Interviewer: The target is the ricin B lectin domain-containing protein from Streptomyces, and the binder is a 91-residue minibinder.

Target sequence: MASPGGAAPAAAGGTKIRSEYRMLFADVEAASFADGARVIQYPADDSLPNQRFDFVGHGDGTYEIVARHSGKCLDVYDASQADGAGVIQWPCNGDGNQRWRLEGVGGGAYQLRVMHSGKCLEASWSGTPGEQLRQYSCNGAVNQRWSLWS

Starting binder sequence: MLSYDEVKAAITALLDDESLSDEEFARRALELIESSSDPRAAGALFVIDIAMANPGSRSQIRSDVRRSLELFEDNPKLAEYAARAYERRRR

Predicted starting complex, target first:
Amino acid sequence: MASPGGAAPAAAGGTKIRSEYRMLFADVEAASFADGARVIQYPADDSLPNQRFDFVGHGDGTYEIVARHSGKCLDVYDASQADGAGVIQWPCNGDGNQRWRLEGVGGGAYQLRVMHSGKCLEASWSGTPGEQLRQYSCNGAVNQRWSLWS
Amino acid sequence: MLSYDEVKAAITALLDDESLSDEEFARRALELIESSSDPRAAGALFVIDIAMANPGSRSQIRSDVRRSLELFEDNPKLAEYAARAYERRRR
Repeated sequence: MASPGGAAPAAAGGTKIRSEYRMLFADVEAASFADGARVIQYPADDSLPNQRFDFVGHGDGTYEIVARHSGKCLDVYDASQADGAGVIQWPCNGDGNQRWRLEGVGGGAYQLRVMHSGKCLEASWSGTPGEQLRQYSCNGAVNQRWSLWS
Repeated sequence: MLSYDEVKAAITALLDDESLSDEEFARRALELIESSSDPRAAGALFVIDIAMANPGSRSQIRSDVRRSLELFEDNPKLAEYAARAYERRRR
């Protein structure tokens, strides 16, 4: 499914998550299976299974974001409340630092709010491939705007 | 230096050795795989490296190493990607 925006889709091949800043995609570094492997920004490559995620709903409008290659969840490190805390993959446990709300921000884009802190998924302003994604206070900036692709 | 096939066989033997603690497995596996330049080893290297640095990341280390070797065995483009990511992390 190639429709950006709307409700979180159940794409058969998984969903890619693209930053509207520099058009880089969420990517589990090195296609790693490791607990604690960083989630980074990286150019699109349809051959990379580590850029595909399933959004698994909790029935209350929040989702686990599950990396398809590893079966592990996007997780704010140590359940930190701090701006700049990195996003990793970790075994899915249902905790608030692994639960995300997709909030429409216009133009078919979303902010992705993590429930434990109320902060937003943010791409690095560096625009450099390989930089880790992080949480940051929601501010509407282009590096906190995401689109969903098949 | 050992070929990739020799390294893989040796790591597989370590994976199958239930007498080794996860820490001892990680240490021995690192010694074997660290000298390999074959991209197919990069995913396993990445898993081992994280586990050596973070004890909390060790509980699934054997299955993660096994899954990494299996995934990269027949995926040369993915193996090259992982090797580049590992080089970036080390430097």

Everything said here about structure or binding is computed by a structure prediction model, not measured in a laboratory. The first candidate combines F46->E, D64->E and S68->T. What do the old residues do?

Designer: F46, on binder helix 3, packs against target E29 and A30. On helix 4, D64 forms a salt bridge with target K72 and lies against target F33, but also sits near the like-charged target D35. S68 only grazes F33. The candidate is predicted to be strongly deleterious, so the starting design remains the incumbent. No reliable placement emerges for the new side chains. One likely factor is F46->E, which puts a negative charge where a greasy ring faced target E29, though the edits came together.

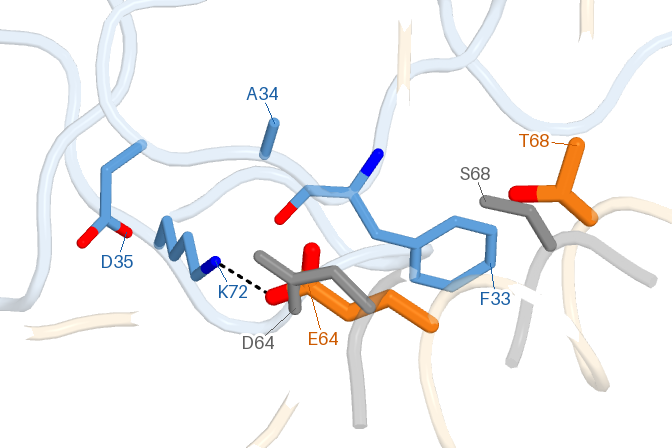
Close-up of D64->E and S68->T, with the old side chains in gray, the new ones in orange and target residues F33, A34, D35 and K72 in blue. The close-ups each come from a single predicted structure, whose polar contacts are dashed; a bond that most other predictions lack is treated as absent in the text.

Interviewer: Next, S59->K, R67->S and A85->G go onto the starting design. What is at stake?

Designer: S59, in the loop before helix 4, is only marginally near target D35. R67, on helix 4, packs on target F33 and hydrogen-bonds to the backbone of target S70. A85, on helix 5, rests on target A30. The predicted effect is neutral, and the incumbent stays. K59 finds no lasting partner, S67 keeps F33 but loses the S70 bond, and G85 makes only slight contact with E29 and A30. Perhaps these contacts contribute little here, or small gains and losses cancel.

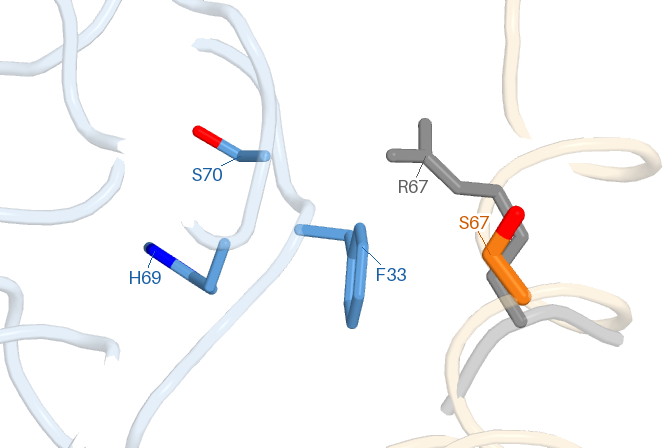
Close-up of R67->S beside target residues F33, H69 and S70.

Interviewer: Another candidate from the starting design carries A41->L, D64->N and S68->T. What changes?

Designer: A41, on helix 3, has no steady contact with the target. D64 has the K72 salt bridge and the nearby D35 already described, and S68 grazes F33. This candidate is expected to enhance affinity by a large margin and becomes the incumbent, so all its edits carry forward. N64 still packs on F33, and now hydrogen-bonds to target D35, K72 and the F33 backbone. L41 remains without a target contact, and T68 grazes F33 as before. A plausible reason is that the neutral amide removes the repulsion from D35, but the edits are not separated.

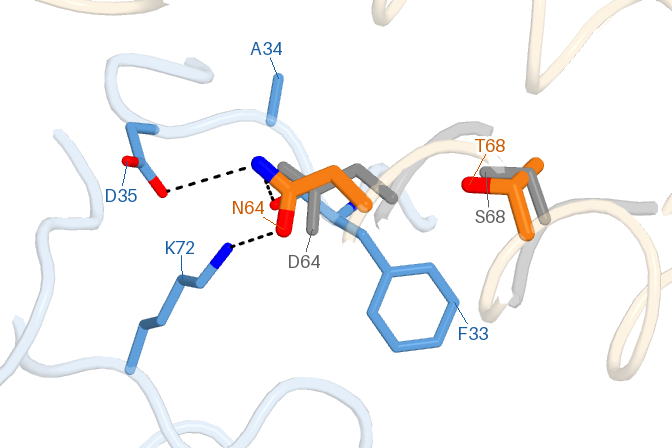
Close-up of D64->N and S68->T beside target residues F33, A34, D35 and K72.

Interviewer: On that incumbent, Y81->K is paired with A85->M. What do these helix 5 residues touch?

Designer: Y81 hydrogen-bonds to target D27 and N50 and packs on A30, A31, Y42 and L48. A85 sits on A30. The pair is expected to reduce affinity severely, and the incumbent is unchanged. K81 gains a salt bridge with target D45 and keeps Y42 and L48, but loses the bonds to D27 and N50 and the packing on both alanines. M85 still rests on A30. The likely cost is trading a broad aromatic ring for a thin charged chain, though M85 may share the blame.

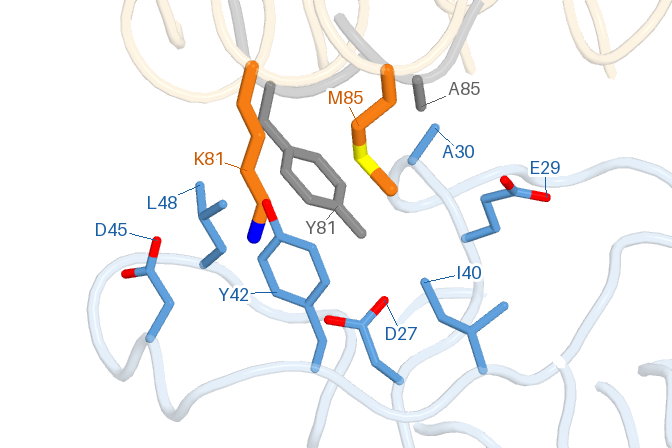
Close-up of Y81->K and A85->M beside target residues D27, E29, A30, I40, Y42, D45 and L48.

Interviewer: The following candidate has P55->E and Y86->L. Do these positions meet the target?

Designer: Neither does. P55 lies in the loop after helix 3, and Y86 is on helix 5 without a steady target contact. Even so, the candidate is predicted to boost binding greatly. It becomes the incumbent, and E55 and L86 carry forward. Neither new residue touches the target either. Elsewhere, binder R88 now forms a salt bridge with target E29, which may help, but the contacts do not really explain so large a gain.

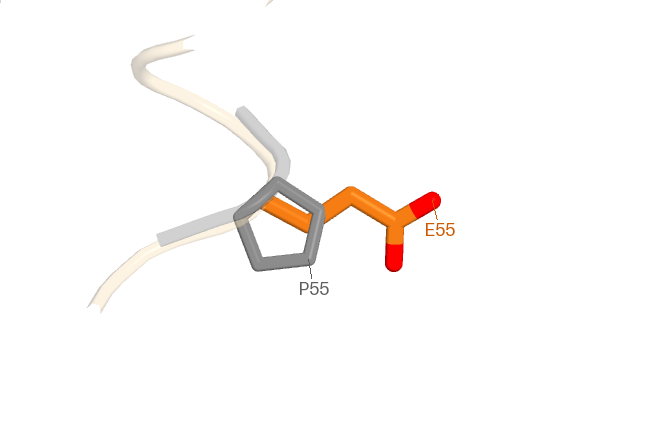
Close-up of P55->E, with no target residue close enough to be drawn.

Interviewer: Now V47->I and I50->L, both on helix 3. What are they replacing?

Designer: V47 packs on target A34, while I50 covers A34, G36 and A37. The incumbent survives, because this candidate is expected to be a plainly weaker binder. I47 still reaches A34, but L50 keeps only G36. On helix 4, N64 loses its bond to target K72 and R67 its bond to the S70 backbone. The differently branched L50 probably fits the small residues here less well, although I47 could also have shifted the helix.

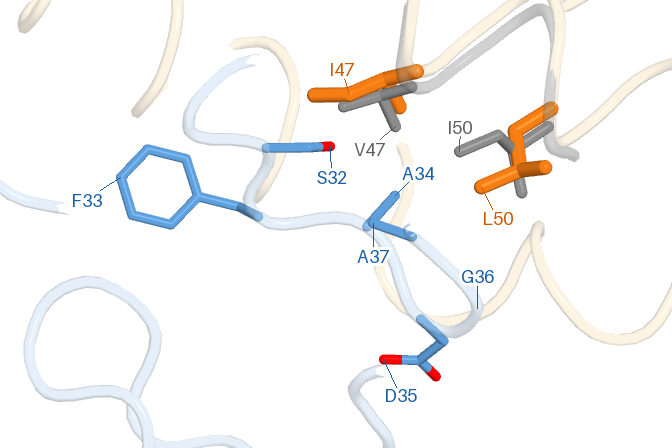
Close-up of V47->I and I50->L beside target residues S32, F33, A34, D35, G36 and A37.

Interviewer: F46->N and K77->Y come together next. What are their starting roles?

Designer: In the incumbent, F46 packs on target E29, A30 and S32. K77, on helix 5, has a salt bridge with target D45 and a hydrogen bond to S47, which it also packs against. The predicted effect is strongly negative, so neither edit is kept. N46 hydrogen-bonds to S32 but gives up the packing, and Y77 hydrogen-bonds to D45 without the salt bridge. Losing both a greasy contact and a charge pair probably hurts, in proportions this candidate cannot reveal.

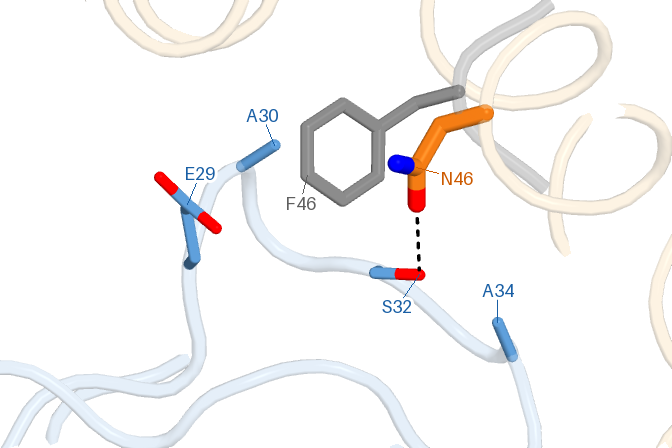
Close-up of F46->N beside target residues E29, A30, S32 and A34.

Interviewer: What about N64->P with T68->I on helix 4?

Designer: N64 packs on target F33 and hydrogen-bonds to its backbone and to D35 and K72. T68 has only a glancing contact with F33. This pair is predicted to diminish binding drastically, and the incumbent holds. The model gives no trustworthy position for either new residue. Proline cannot supply the amide side chain's hydrogen bonds and tends to disturb a helix, so it is the likelier culprit, though I68 is not cleared.

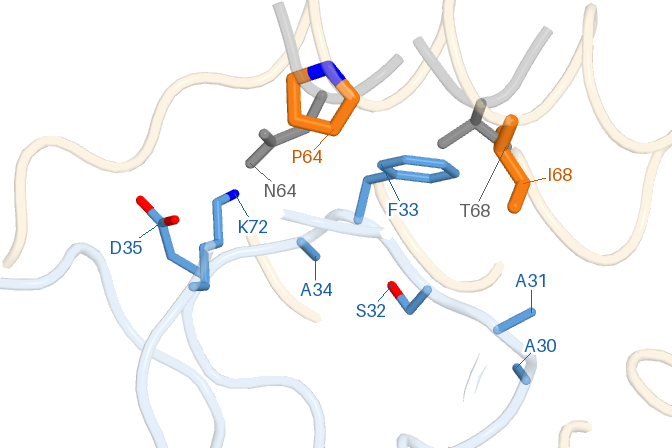
Close-up of N64->P and T68->I beside target residues A30, A31, S32, F33, A34, D35 and K72.

Interviewer: I50->L returns, this time with Y81->F. What does the incumbent have there?

Designer: I50 covers target A34, G36 and A37. Y81 hydrogen-bonds to D27, N50 and the A30 backbone, and packs on A30, A31, Y42 and L48. The candidate is expected to be a far weaker binder, and the incumbent stays. L50 retains G36 and A37 but loses A34. F81 keeps all the packing and none of the hydrogen bonds. The poorer fit of L50 may matter, as may the missing hydroxyl; this pairing cannot tell them apart.

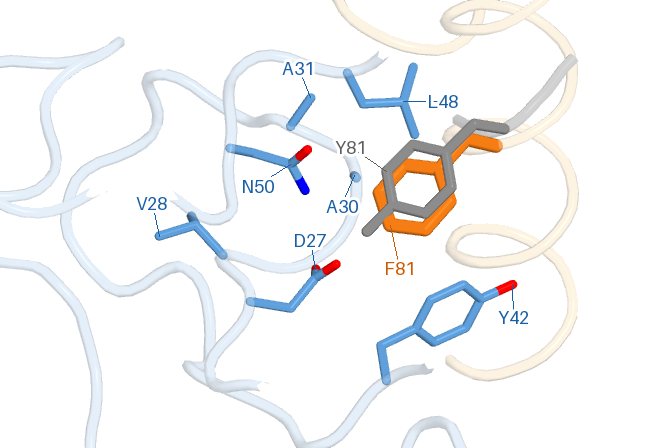
Close-up of Y81->F beside target residues D27, V28, A30, A31, Y42, L48 and N50.

Interviewer: Helix 3 is edited again, with V47->F and I50->M. What is their setting?

Designer: They face the same small patch: V47 against target A34, and I50 against A34, G36 and A37. The predicted effect is heavily negative, leaving the incumbent in place. No dependable new contacts can be read from the model. F47 is much bulkier than valine and M50 is longer than isoleucine, so crowding is a reasonable guess, with no way to divide it between them.

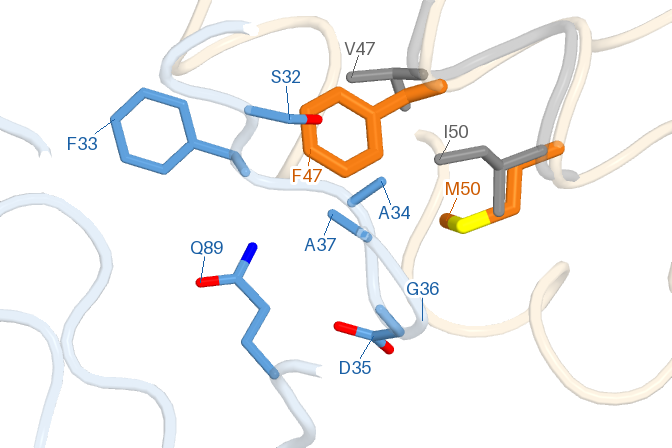
Close-up of V47->F and I50->M, laid onto the earlier design's pose, beside target residues S32, F33, A34, D35, G36, A37 and Q89.

Interviewer: The next candidate holds F46->L, R67->K and F72->L. What do the originals contribute?

Designer: F46 packs on target E29, A30 and S32. R67 packs on F33, bonds to the S70 backbone and lies near the like-charged K72. F72, also on helix 4, just reaches A30 and A31. Affinity is expected to fall sharply, and the incumbent remains. L46 now only skims its former partners, K67 keeps F33 but not the S70 bond, and L72 has no steady contact. The smaller, non-aromatic L46 probably covers less surface, but the other edits may contribute.

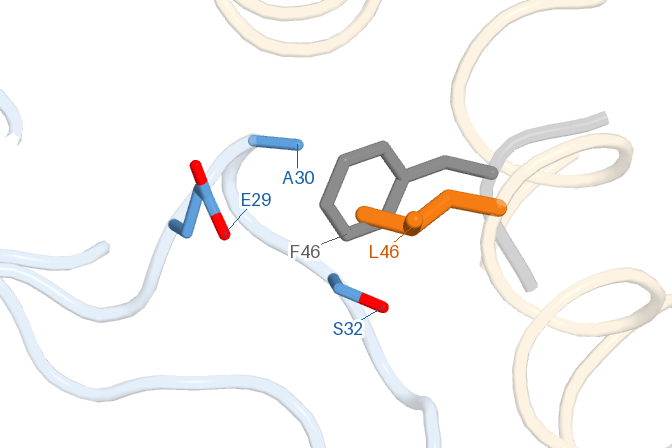
Close-up of F46->L beside target residues E29, A30 and S32.

Interviewer: Y81->F appears again, now with Q60->N. What does Q60 do?

Designer: Q60, in the loop before helix 4, hydrogen-bonds to target D35, while Y81 has the bonds and packing described before. This candidate is predicted to be neutral, so the incumbent is kept. N60 maintains the D35 bond and packs on that residue too. F81 again keeps its packing while losing its hydrogen bonds. The aromatic ring may therefore matter more than the hydroxyl, which makes I50->L the stronger suspect in the earlier pairing.

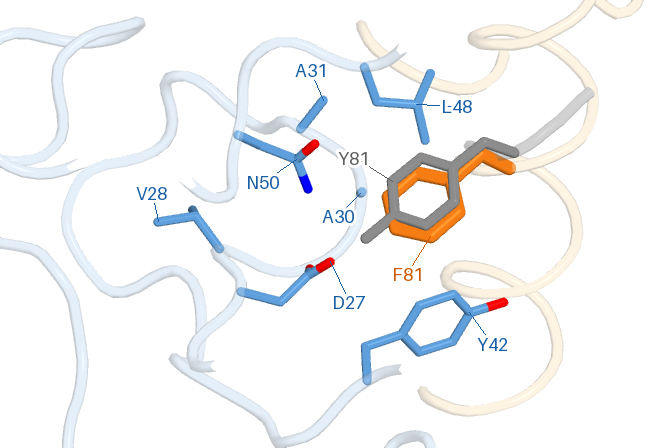
Close-up of Y81->F beside target residues D27, V28, A30, A31, Y42, L48 and N50.

Interviewer: How about F46->Q, S57->A and Y81->K together?

Designer: F46 and Y81 make the broad contacts already described. S57, in the loop after helix 3, packs on target D35 and hydrogen-bonds to its backbone. The combination is predicted to be severely deleterious, and the incumbent stands. The model offers no secure placement for the new side chains. Replacing two aromatic rings with polar or charged chains is the probable problem, while the share due to A57 is unknown.

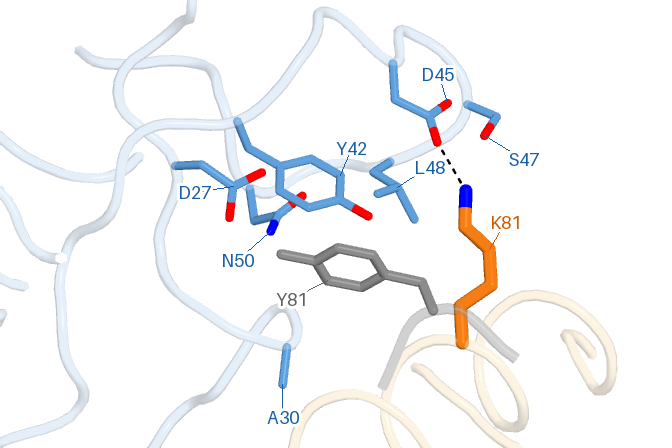
Close-up of Y81->K beside target residues D27, A30, Y42, D45, S47, L48 and N50.

Interviewer: And L78->F with Y81->W on helix 5?

Designer: L78 packs on target A31, next to the area covered by Y81. Binding is predicted to drop steeply, so the incumbent is retained. Neither new ring has a position worth trusting. Both edits add bulk, which may overfill the space; since F81 was tolerated beside N60, the missing hydroxyl alone is a less likely explanation.

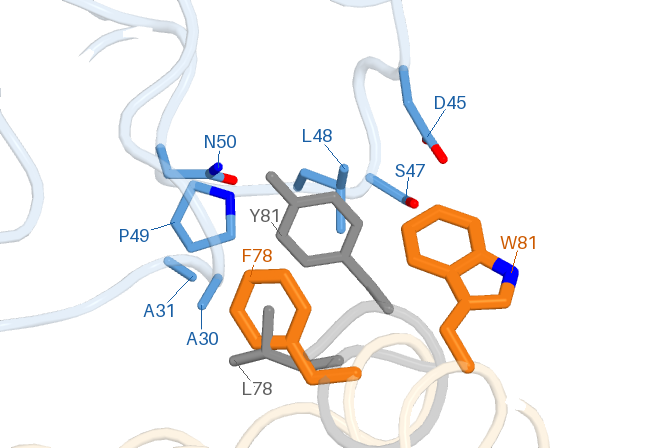
Close-up of L78->F and Y81->W, laid onto the earlier design's pose, beside target residues A30, A31, D45, S47, L48, P49 and N50.

Interviewer: Then R67->V, R84->K and R88->L. Which arginines are engaged?

Designer: R67 packs on target F33 and bonds to the S70 backbone. On helix 5, R88 has a salt bridge with target E29 and packs on G130, while R84 is just within reach of Y42. The candidate is expected to be a drastically weaker binder, and the incumbent endures. Its new contacts cannot be assigned with confidence. Losing the positive charge opposite E29 is one plausible cause, but R67->V also removes a polar group.

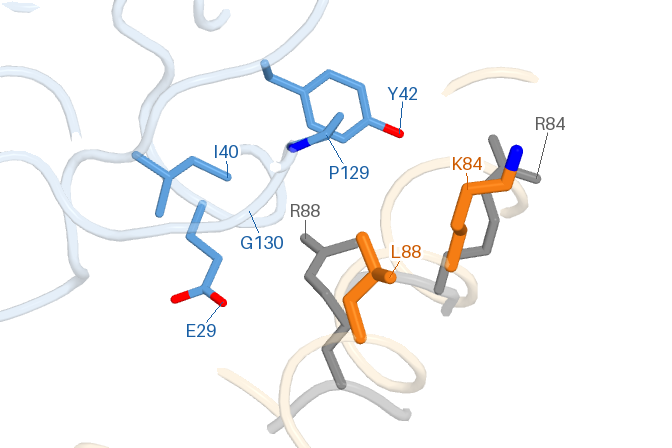
Close-up of R84->K and R88->L beside target residues E29, I40, Y42, P129 and G130.

Interviewer: T68->F and L71->W both enlarge helix 4. What is beneath them?

Designer: Target F33 is: L71 packs on it and T68 grazes it. The predicted effect is strongly negative, and the incumbent is not replaced. The model leaves the new rings without a convincing pose. Two much larger side chains around F33 probably crowd the interface, though either could be responsible.

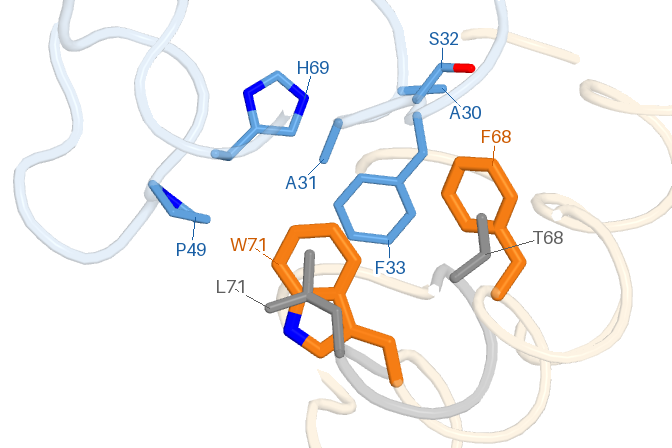
Close-up of T68->F and L71->W beside target residues A30, A31, S32, F33, P49 and H69.

Interviewer: Finally, K77->R and R84->H. What do they replace?

Designer: K77 has the salt bridge with target D45 and the contacts with S47, and R84 is at the edge of Y42. The predicted effect is neutral, so the incumbent is unchanged. R77 keeps the D45 salt bridge but loses S47, and H84 stays at the edge of Y42. Preserving the positive charge opposite D45 likely explains the tolerance at position 77.

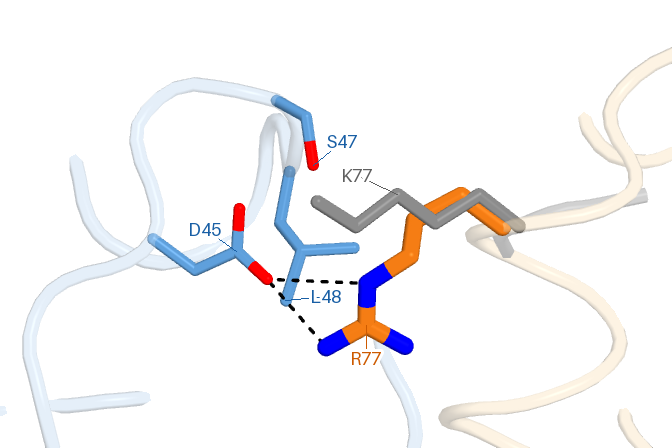
Close-up of K77->R beside target residues D45, S47 and L48.

Interviewer: Which design is best overall?

Designer: The incumbent from the P55->E and Y86->L candidate. It carries A41->L, P55->E, D64->N, S68->T and Y86->L, and is predicted to bind far better than the start.

Final binder sequence: MLSYDEVKAAITALLDDESLSDEEFARRALELIESSSDPRLAGALFVIDIAMANEGSRSQIRSNVRRTLELFEDNPKLAEYAARALERRRR

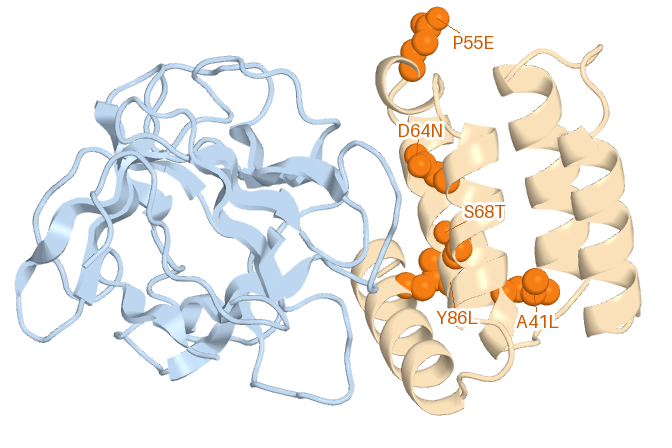
The whole final complex, with the target in pale blue, the binder in pale orange and the side chains that differ from the start as orange spheres.

Interviewer: What does this target want from a binder?

Designer: The predictions favor an aromatic side chain at F46, over target E29, A30 and S32; every candidate replacing it with E, N, L or Q fared much worse, always alongside other edits. At position 81 they favor a ring of phenylalanine or tyrosine size over A30, A31, Y42 and L48. Lysine and tryptophan appeared only in losing combinations.

Against A34, G36 and A37, V47 and I50 are best left as they are, since no replacement tried there held up. N64 suits the mixed surroundings of F33, D35 and K72, whereas aspartate brings a like charge near D35. L71 and L78 favor modest greasy side chains, with the warning against larger rings resting on paired edits.

Positive charge suits position 77, opposite D45, and probably position 88, opposite E29. R67 is less clear: serine was tolerated in the starting design, while lysine and valine came only in losing groups. The things to avoid are charge or polarity in place of the key rings, extra bulk over the small residues, and proline in helix 4. The gain from P55->E and Y86->L is also a reminder that edits away from the interface can matter for reasons the contacts do not show.